The target is an RNA 2',3'-cyclic phosphodiesterase from unclassified Elusimicrobiota.

Target sequence: MRLFAAVRASPQVAQNLGHWVDRMKDSPEIPPNTKWVQEGNFHFTLKFFGEVGDPMIQNLQNAIAGISTGSPFDITLKSIGAFPSLSHPRVIWAGVEDASGGLARMAKTVEDATLAAGFAASDKPFSPRLTLARLNHSARPGLPKILERHKDAFFGTMTVGHFTLIHSTLAAKGAQYRDLQTWSLK

Starting minibinder: MTEAERAIAEYYRARMKRRLRRRRRRARRRGGAEAAKEIEEIEYELLFLDELSLGELFQFYYDELQQ

Here is the predicted structure of the unmutated complex.
Amino acid sequence: MRLFAAVRASPQVAQNLGHWVDRMKDSPEIPPNTKWVQEGNFHFTLKFFGEVGDPMIQNLQNAIAGISTGSPFDITLKSIGAFPSLSHPRVIWAGVEDASGGLARMAKTVEDATLAAGFAASDKPFSPRLTLARLNHSARPGLPKILERHKDAFFGTMTVGHFTLIHSTLAAKGAQYRDLQTWSLK
Amino acid sequence: MTEAERAIAEYYRARMKRRLRRRRRRARRRGGAEAAKEIEEIEYELLFLDELSLGELFQFYYDELQQ
Repeated sequence: MRLFAAVRASPQVAQNLGHWVDRMKDSPEIPPNTKWVQEGNFHFTLKFFGEVGDPMIQNLQNAIAGISTGSPFDITLKSIGAFPSLSHPRVIWAGVEDASGGLARMAKTVEDATLAAGFAASDKPFSPRLTLARLNHSARPGLPKILERHKDAFFGTMTVGHFTLIHSTLAAKGAQYRDLQTWSLK
Repeated sequence: MTEAERAIAEYYRARMKRRLRRRRRRARRRGGAEAAKEIEEIEYELLFLDELSLGELFQFYYDELQQ
């Protein structure tokens, strides 16, 4: 199974992001082959595990189940960005303000527990962003200017009260994300 | 992630970067304003490939990495 640990966007934040996405789809500067993330799939990845075979799936679940998760905390979804840059967008993302540091601590706790259980280290430092779209090639002229107008967009505040181990499969219409297990914060 | 899965993803990243570097060398030899623009686009693509986590690399290149 292809697995990752994540925080899913709250229904209200997902709706706000989905509304923004729908308005962007009407823009002629957006390439028609843009791969938009489905509203039900908006998330922040805590750790990507890749392909995990049946013997190791239980070990992963047991490692995460042993985590002390702390209390629920708030995060704020705001700003539009892109990498490698707004001038050369290949991924369009919504930003997060983790004022309490709760999201960063959760990611570190998941990392440490899964390292102790024998899973590979994450290959990049934790840098939370919510992917909205993937572009295959260079953006059309005018897209950078449009993204710049939205760099200060606000999508809302949400409470992080749980995180999820997600099974990812690729279907004809894009990625499908199925919740394998969910852990609530106190 | 298995060591084999990591190795496949890193091989693919390195292969893509090698193709871009060859294109950049050819553009540098041609010179001129069109080549300078192509070189800038290639340098942004190289930066993109370096910034991808392994999870993001799999999501971008799923079909290629499954073979």

All structures here are models, and the effects on binding are computed estimates that no experiment has tested.

Trial 1: What happens when the binder's Glu56 goes to Trp and Gln66 to Glu, both in helix 3?

Result: Predicted binding is much weaker. The original residues only graze the target's Phe83 and Arg2, respectively. The variant cannot be placed reliably, and such slight contacts don't explain the drop.

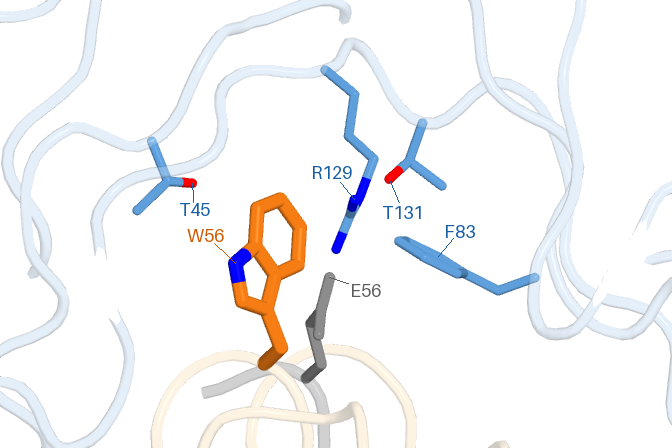
Glu56 to Trp near the target's Phe83 and Arg129, with the old side chain gray, the new one orange and target residues blue. Only one of the repeated predictions is pictured each time, with dashes for its possible hydrogen bonds; only those that persist from model to model count as bonds in the text.

Trial 2: How about Met1 to Val at the N-terminus, Asp50 to Trp in helix 2 and Leu52 to Gln in the following loop?

Result: The calculation strongly disfavors them. Met1 rests on the target's Phe48, Asp50 hydrogen-bonds to its Lys124 through backbone, and Leu52 lies against its Phe83. Losing nonpolar packing may hurt, but the variant's position is uncertain.

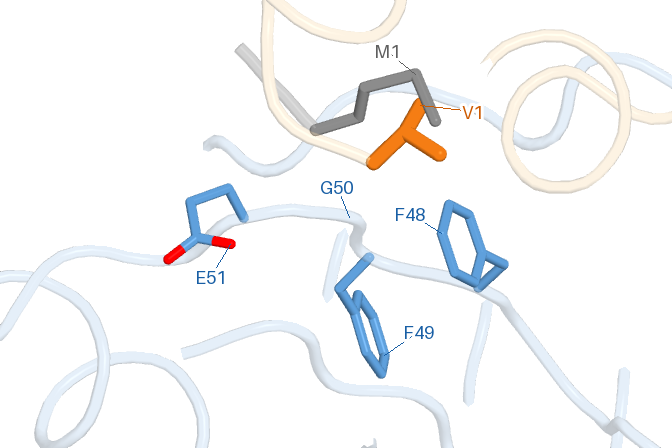
Met1 to Val, laid onto the earlier pose, near the target's Phe48 and Phe49.

Trial 3: What do Leu47 to Phe in helix 2 and Glu56 to Tyr do?

Result: Predicted affinity is lower. Leu47 sits against the target's Pro84, and Glu56 skims its Phe83. Either new ring might crowd this patch, though there is no dependable model to check.

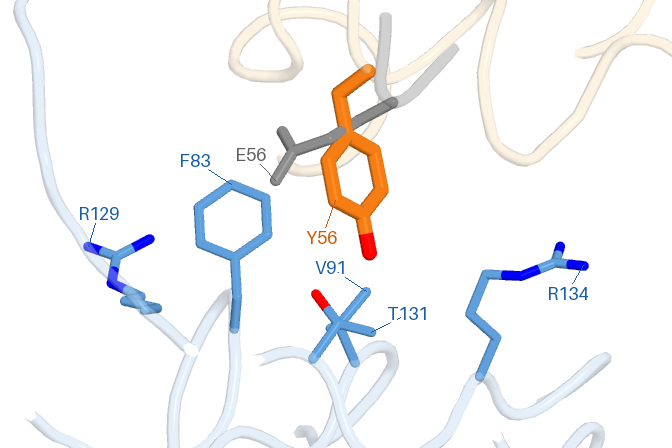
Glu56 to Tyr near the target's Phe83 and Arg129.

Trial 4: And the binder's Phe48 to Leu in helix 2, with Gln59 to Glu in helix 3?

Result: Predicted binding is essentially unchanged, so the starting design remains the current lead. Leucine keeps the ring's contacts with the target's Phe83 and Arg90 but loses Pro84. Glu59 lacks the glutamine's hydrogen bond to target Arg134.

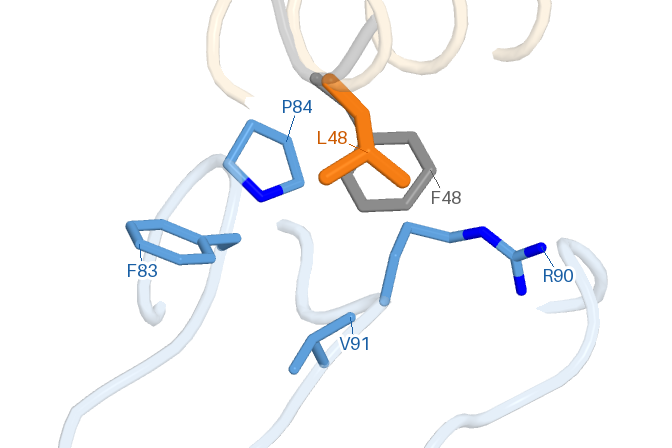
Binder Phe48 to Leu among the target's Phe83, Pro84, Arg90 and Val91.

Trial 5: What follows from Arg6 to Phe in helix 1 and Leu47 to Ala?

Result: The pair is disfavored by the calculation, and no clear binding arrangement emerges. Phenylalanine's side chain cannot replace Arg6's hydrogen bond to the backbone of target Ala121, and alanine offers target Pro84 less surface. Either could matter.

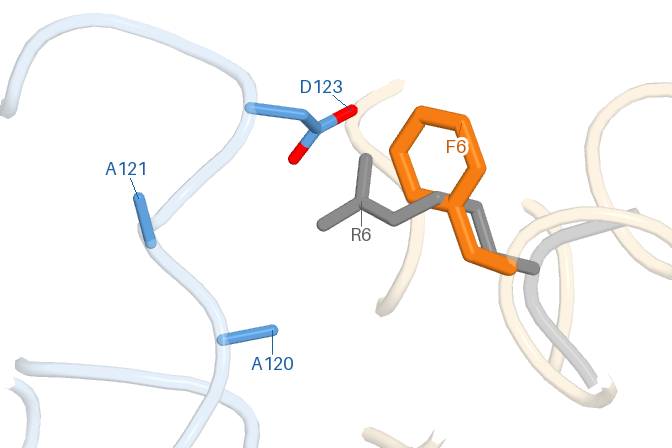
Arg6 to Phe near the target's Ala121 and Asp123.

Trial 6: What about the binder's Phe48 to Trp, with Tyr62 to Arg in helix 3?

Result: Predicted binding is weaker, and the placement doubtful. Tryptophan may be too large beside the target's Phe83, Pro84 and Arg90. Tyr62 lies against the target's Arg2 and Leu170, so arginine could bring like charges together.

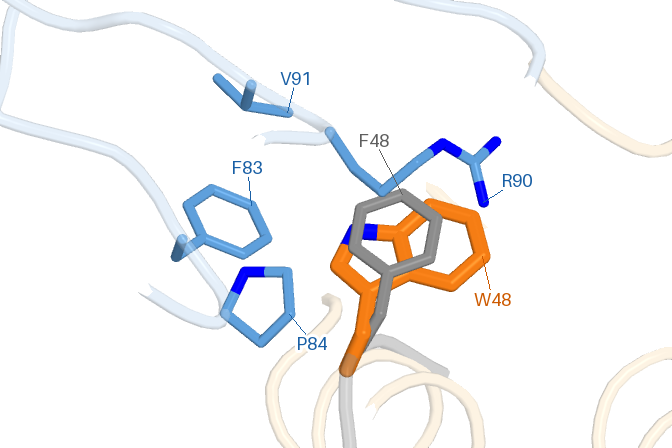
Binder Phe48 to Trp, laid onto the earlier pose, near the target's Phe83, Pro84 and Arg90.

Trial 7: How does the binder fare with Glu41 to Val and Glu51 to Met, both in helix 2?

Result: Predicted affinity is higher, and this becomes the current lead. Position 41 only brushes target Ser138 either way. Met51, however, settles onto the target's Phe83 and Pro84, where a nonpolar chain plausibly suits better than a charge. The binder's Phe48 also reaches target Val91, while Leu52 leaves Phe83.

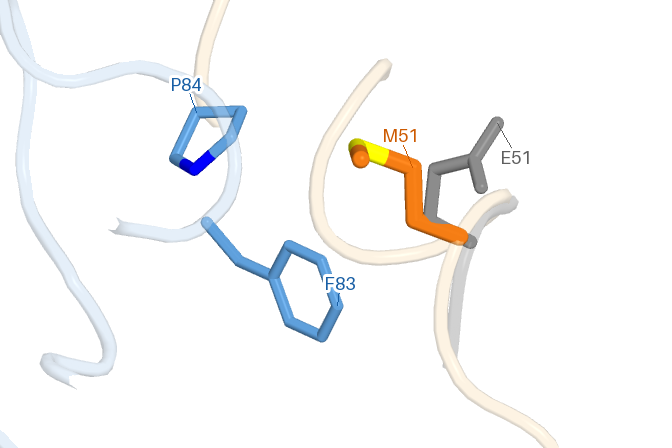
Binder Glu51 to Met beside the target's Phe83 and Pro84.

Trial 8: What comes of Tyr44 to Asn in helix 2, Leu47 to Trp and Tyr62 to Ser?

Result: Predicted affinity is far lower. In the current lead, Tyr44 covers the target's Pro84 and His88, Leu47 also meets Pro84, and Tyr62 meets Leu170. All these packing residues change size at once, and the unreliable model cannot separate their effects.

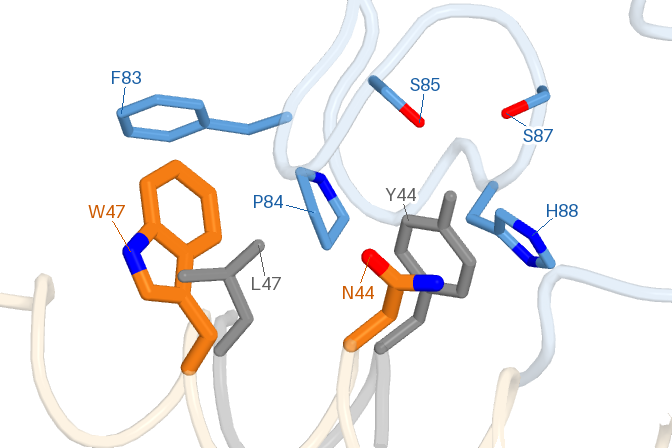
Tyr44 to Asn and Leu47 to Trp near the target's Pro84 and His88.

Trial 9: What if Tyr44 goes to Leu and Met51 to Phe?

Result: Predicted binding is much weaker, with no convincing docked structure. Both original residues touch target Pro84 and both replacements are hydrophobic, which suggests that shape matters here as well as greasiness.

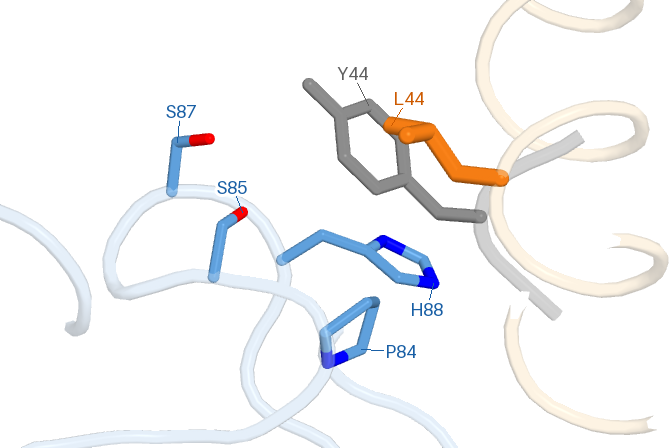
Tyr44 to Leu near the target's Pro84, Ser85 and His88.

Trial 10: And Glu45 to Ser with Met51 to Pro, both in helix 2?

Result: The calculation heavily disfavors this variant and leaves its position unresolved. Serine cannot form Glu45's salt bridge with target Arg90. Proline lacks methionine's reach toward the target's Phe83 and Pro84, and may distort the helix.

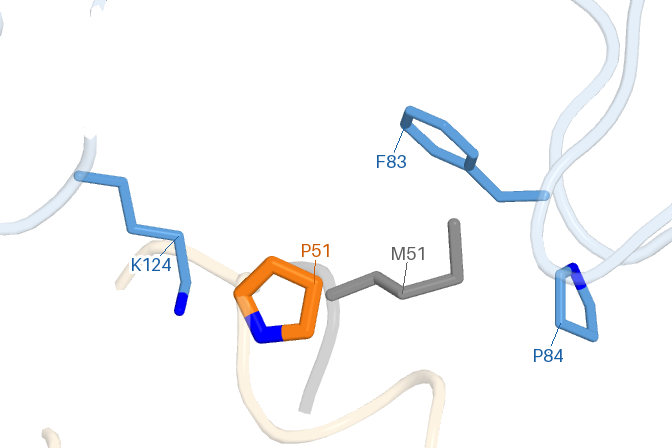
Met51 to Pro, laid onto the earlier pose, near the target's Phe83 and Pro84.

Trial 11: What is the effect of Phe58 to Leu and Tyr62 to Glu in helix 3?

Result: Predicted binding is much stronger, making this the current lead. Leu58 only grazes the target's Phe48, where the ring was packed. Glu62 trades packing on target Leu170 for a salt bridge with Arg2, and the binder's Glu5 also pairs with that arginine. Matching its charge probably helps, though Leu58 may contribute.

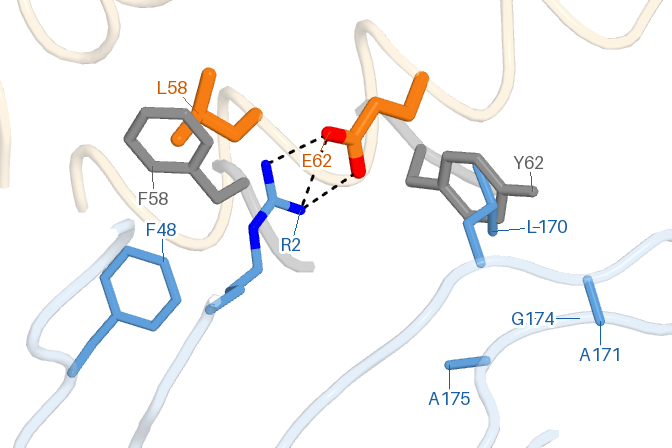
Tyr62 to Glu and Phe58 to Leu near the target's Arg2, Phe48 and Leu170.

Trial 12: How do Thr2 to Ser, near the N-terminus, and the binder's Phe48 to Leu play out?

Result: Predicted affinity is sharply lower. Position 2 stays peripheral, while Leu48 keeps the target's Phe83, Pro84 and Arg90 but misses Val91. That contact arose only in trial 7, which may be why leucine was tolerated in trial 4.

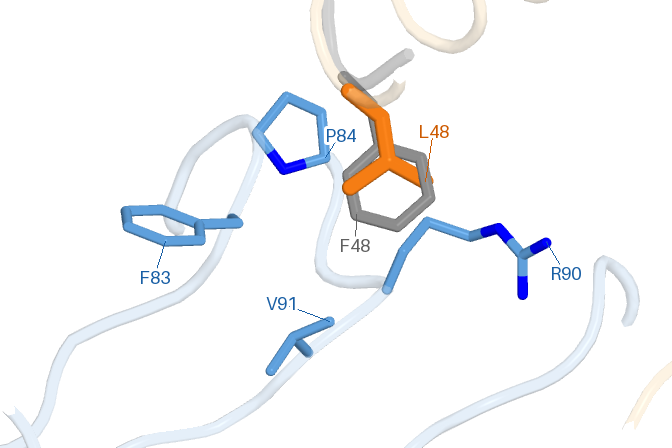
Binder Phe48 to Leu beside the target's Phe83, Pro84, Arg90 and Val91.

Trial 13: What if the binder's Phe48 to Leu comes with Asp50 to Glu and Gln66 to Met?

Result: This combination is strongly disfavored by the calculation. Leu48 again falls short of target Val91. Glu50 preserves the backbone hydrogen bond to target Lys124, and Met66 loses the glutamine's faint contacts. A new salt bridge from binder Arg13 to target Asp123 does not make up the difference.

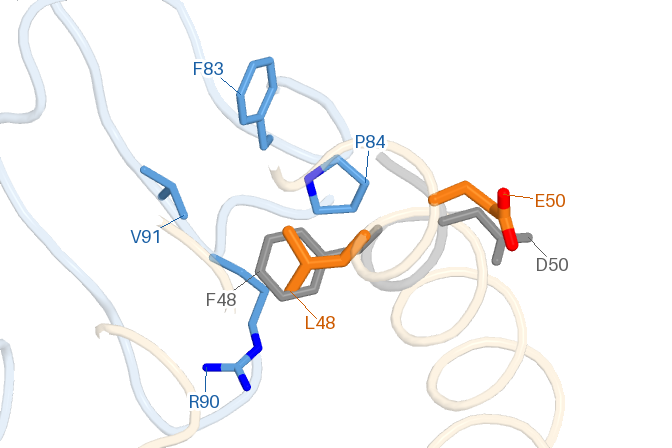
Binder Phe48 to Leu and Asp50 to Glu, with the target's Phe83, Pro84, Arg90 and Val91.

Trial 14: What about Asp50 to Glu, with Gly55 to Ala and Leu65 to Ala in helix 3?

Result: The calculation favors this set, which becomes the current lead. Ala55 now presses on the target's Phe48, and alanine generally steadies a helix better than glycine, so it may help twice over. Glu50 keeps the backbone bond to target Lys124, and position 65 has no lasting contact either way. Elsewhere, binder Gln59 meets target Arg134, while binder Glu5 lets go of Arg2.

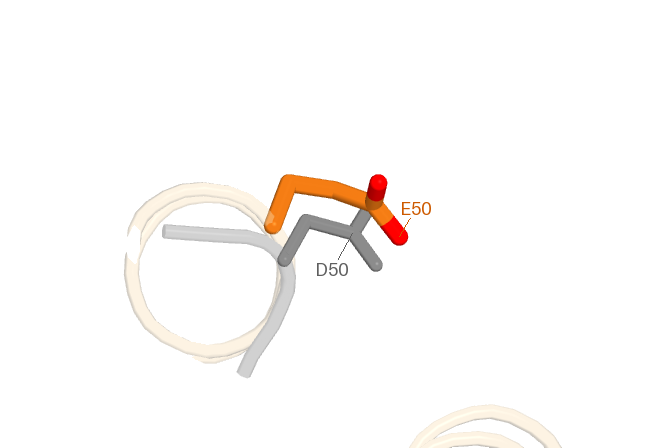
Asp50 to Glu, with no target residue close enough to be drawn.

Trial 15: What happens with Leu58 to Ala and Glu62 to His?

Result: Predicted binding is far weaker. Ala58 loses a light touch on the target's Phe48. His62 leans on target Leu170, as tyrosine once did, and the salt bridge with Arg2 disappears. The missing negative charge is a likely cause.

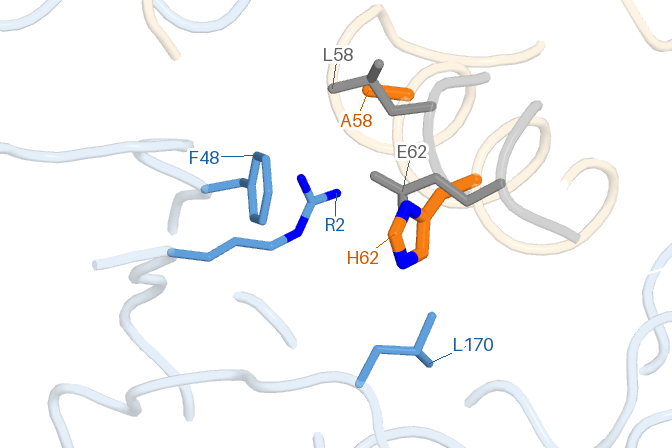
Glu62 to His and Leu58 to Ala near the target's Arg2, Phe48 and Leu170.

Trial 16: How do the binder's Phe48 to Leu and Gln66 to Met fare on this background?

Result: Predicted affinity is lower. Met66 rests on target Leu170 just as glutamine does, while Leu48 once more loses target Val91, pointing to the missing ring.

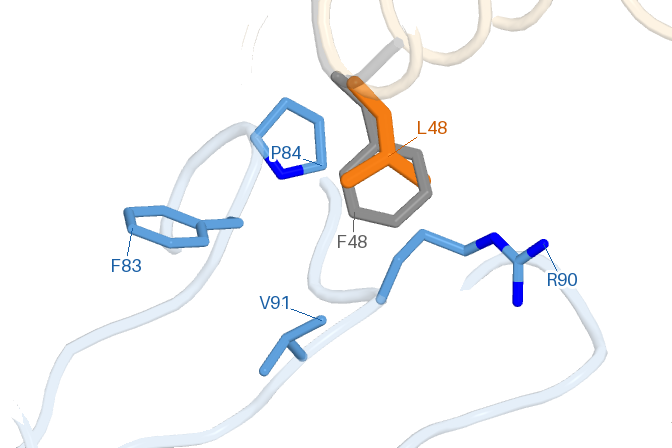
Binder Phe48 to Leu near the target's Phe83, Pro84, Arg90 and Val91.

Trial 17: What do Glu50 to Asp and Glu62 to Tyr do?

Result: These reversions give weaker predicted binding. Asp50 retains the backbone bond to target Lys124, but Tyr62 merely skims target Arg2. The lost salt bridge is the more evident explanation, though neither mutation is isolated.

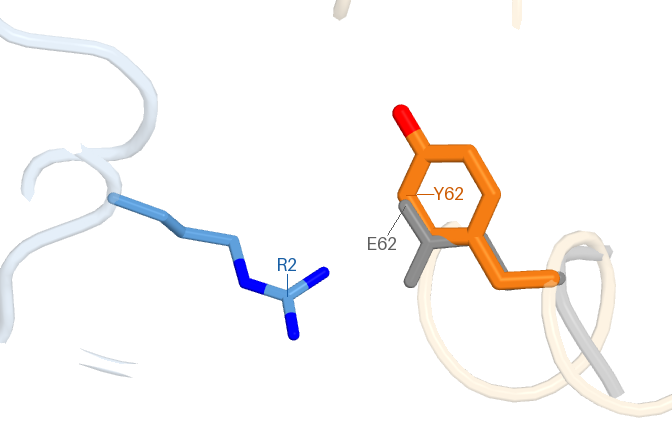
Glu62 to Tyr beside the target's Arg2.

Trial 18: And Thr2 to Ser with Gln59 to Glu?

Result: Predicted affinity is about the same, and the current lead stays. Ser2 remains marginal. Glu59 adds a salt bridge to its packing on target Arg134, with no evident benefit. This also suggests that Leu48, rather than Ser2, drove the loss in trial 12.

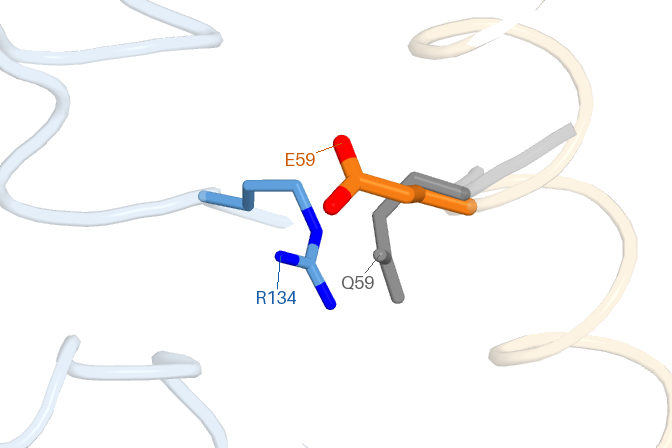
Gln59 to Glu beside the target's Arg134.

The best design overall comes from trial 14, with far stronger predicted binding than the start and a confidently modeled interface. It carries Glu41 to Val, Asp50 to Glu, Glu51 to Met, Gly55 to Ala, Phe58 to Leu, Tyr62 to Glu and Leu65 to Ala.

Final sequence: MTEAERAIAEYYRARMKRRLRRRRRRARRRGGAEAAKEIEVIEYELLFLEMLSLAELLQFYEDEAQQ

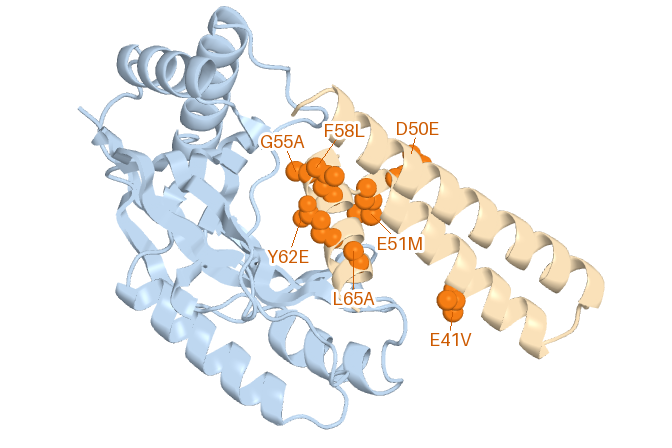
The final complex, with the target pale blue, the binder pale orange and side chains that differ from the start as orange spheres.

Mutations always came in groups, so lessons about single positions are inferences. The predictions favor well-fitted nonpolar packing around the target's Phe83 and Pro84, supplied by the binder's Tyr44, Leu47, Met51 and Phe48, whose ring also reaches target Val91. Against the target's own Phe48, they favor a design with small Ala55 alongside Met1.

They also favor acidic partners for the target's arginines, most clearly binder Glu62 for Arg2. The final model pairs Glu45 with Arg90, Glu56 with Arg129 and Asp63 with Arg134 as well, though adding Glu59 brings no predicted gain.

The predictions argue against removing the charge at binder position 62, shrinking Phe48 once it reaches Val91, replacing Tyr44 or Leu47, putting proline at 51, and introducing bulky rings at 51 or 56.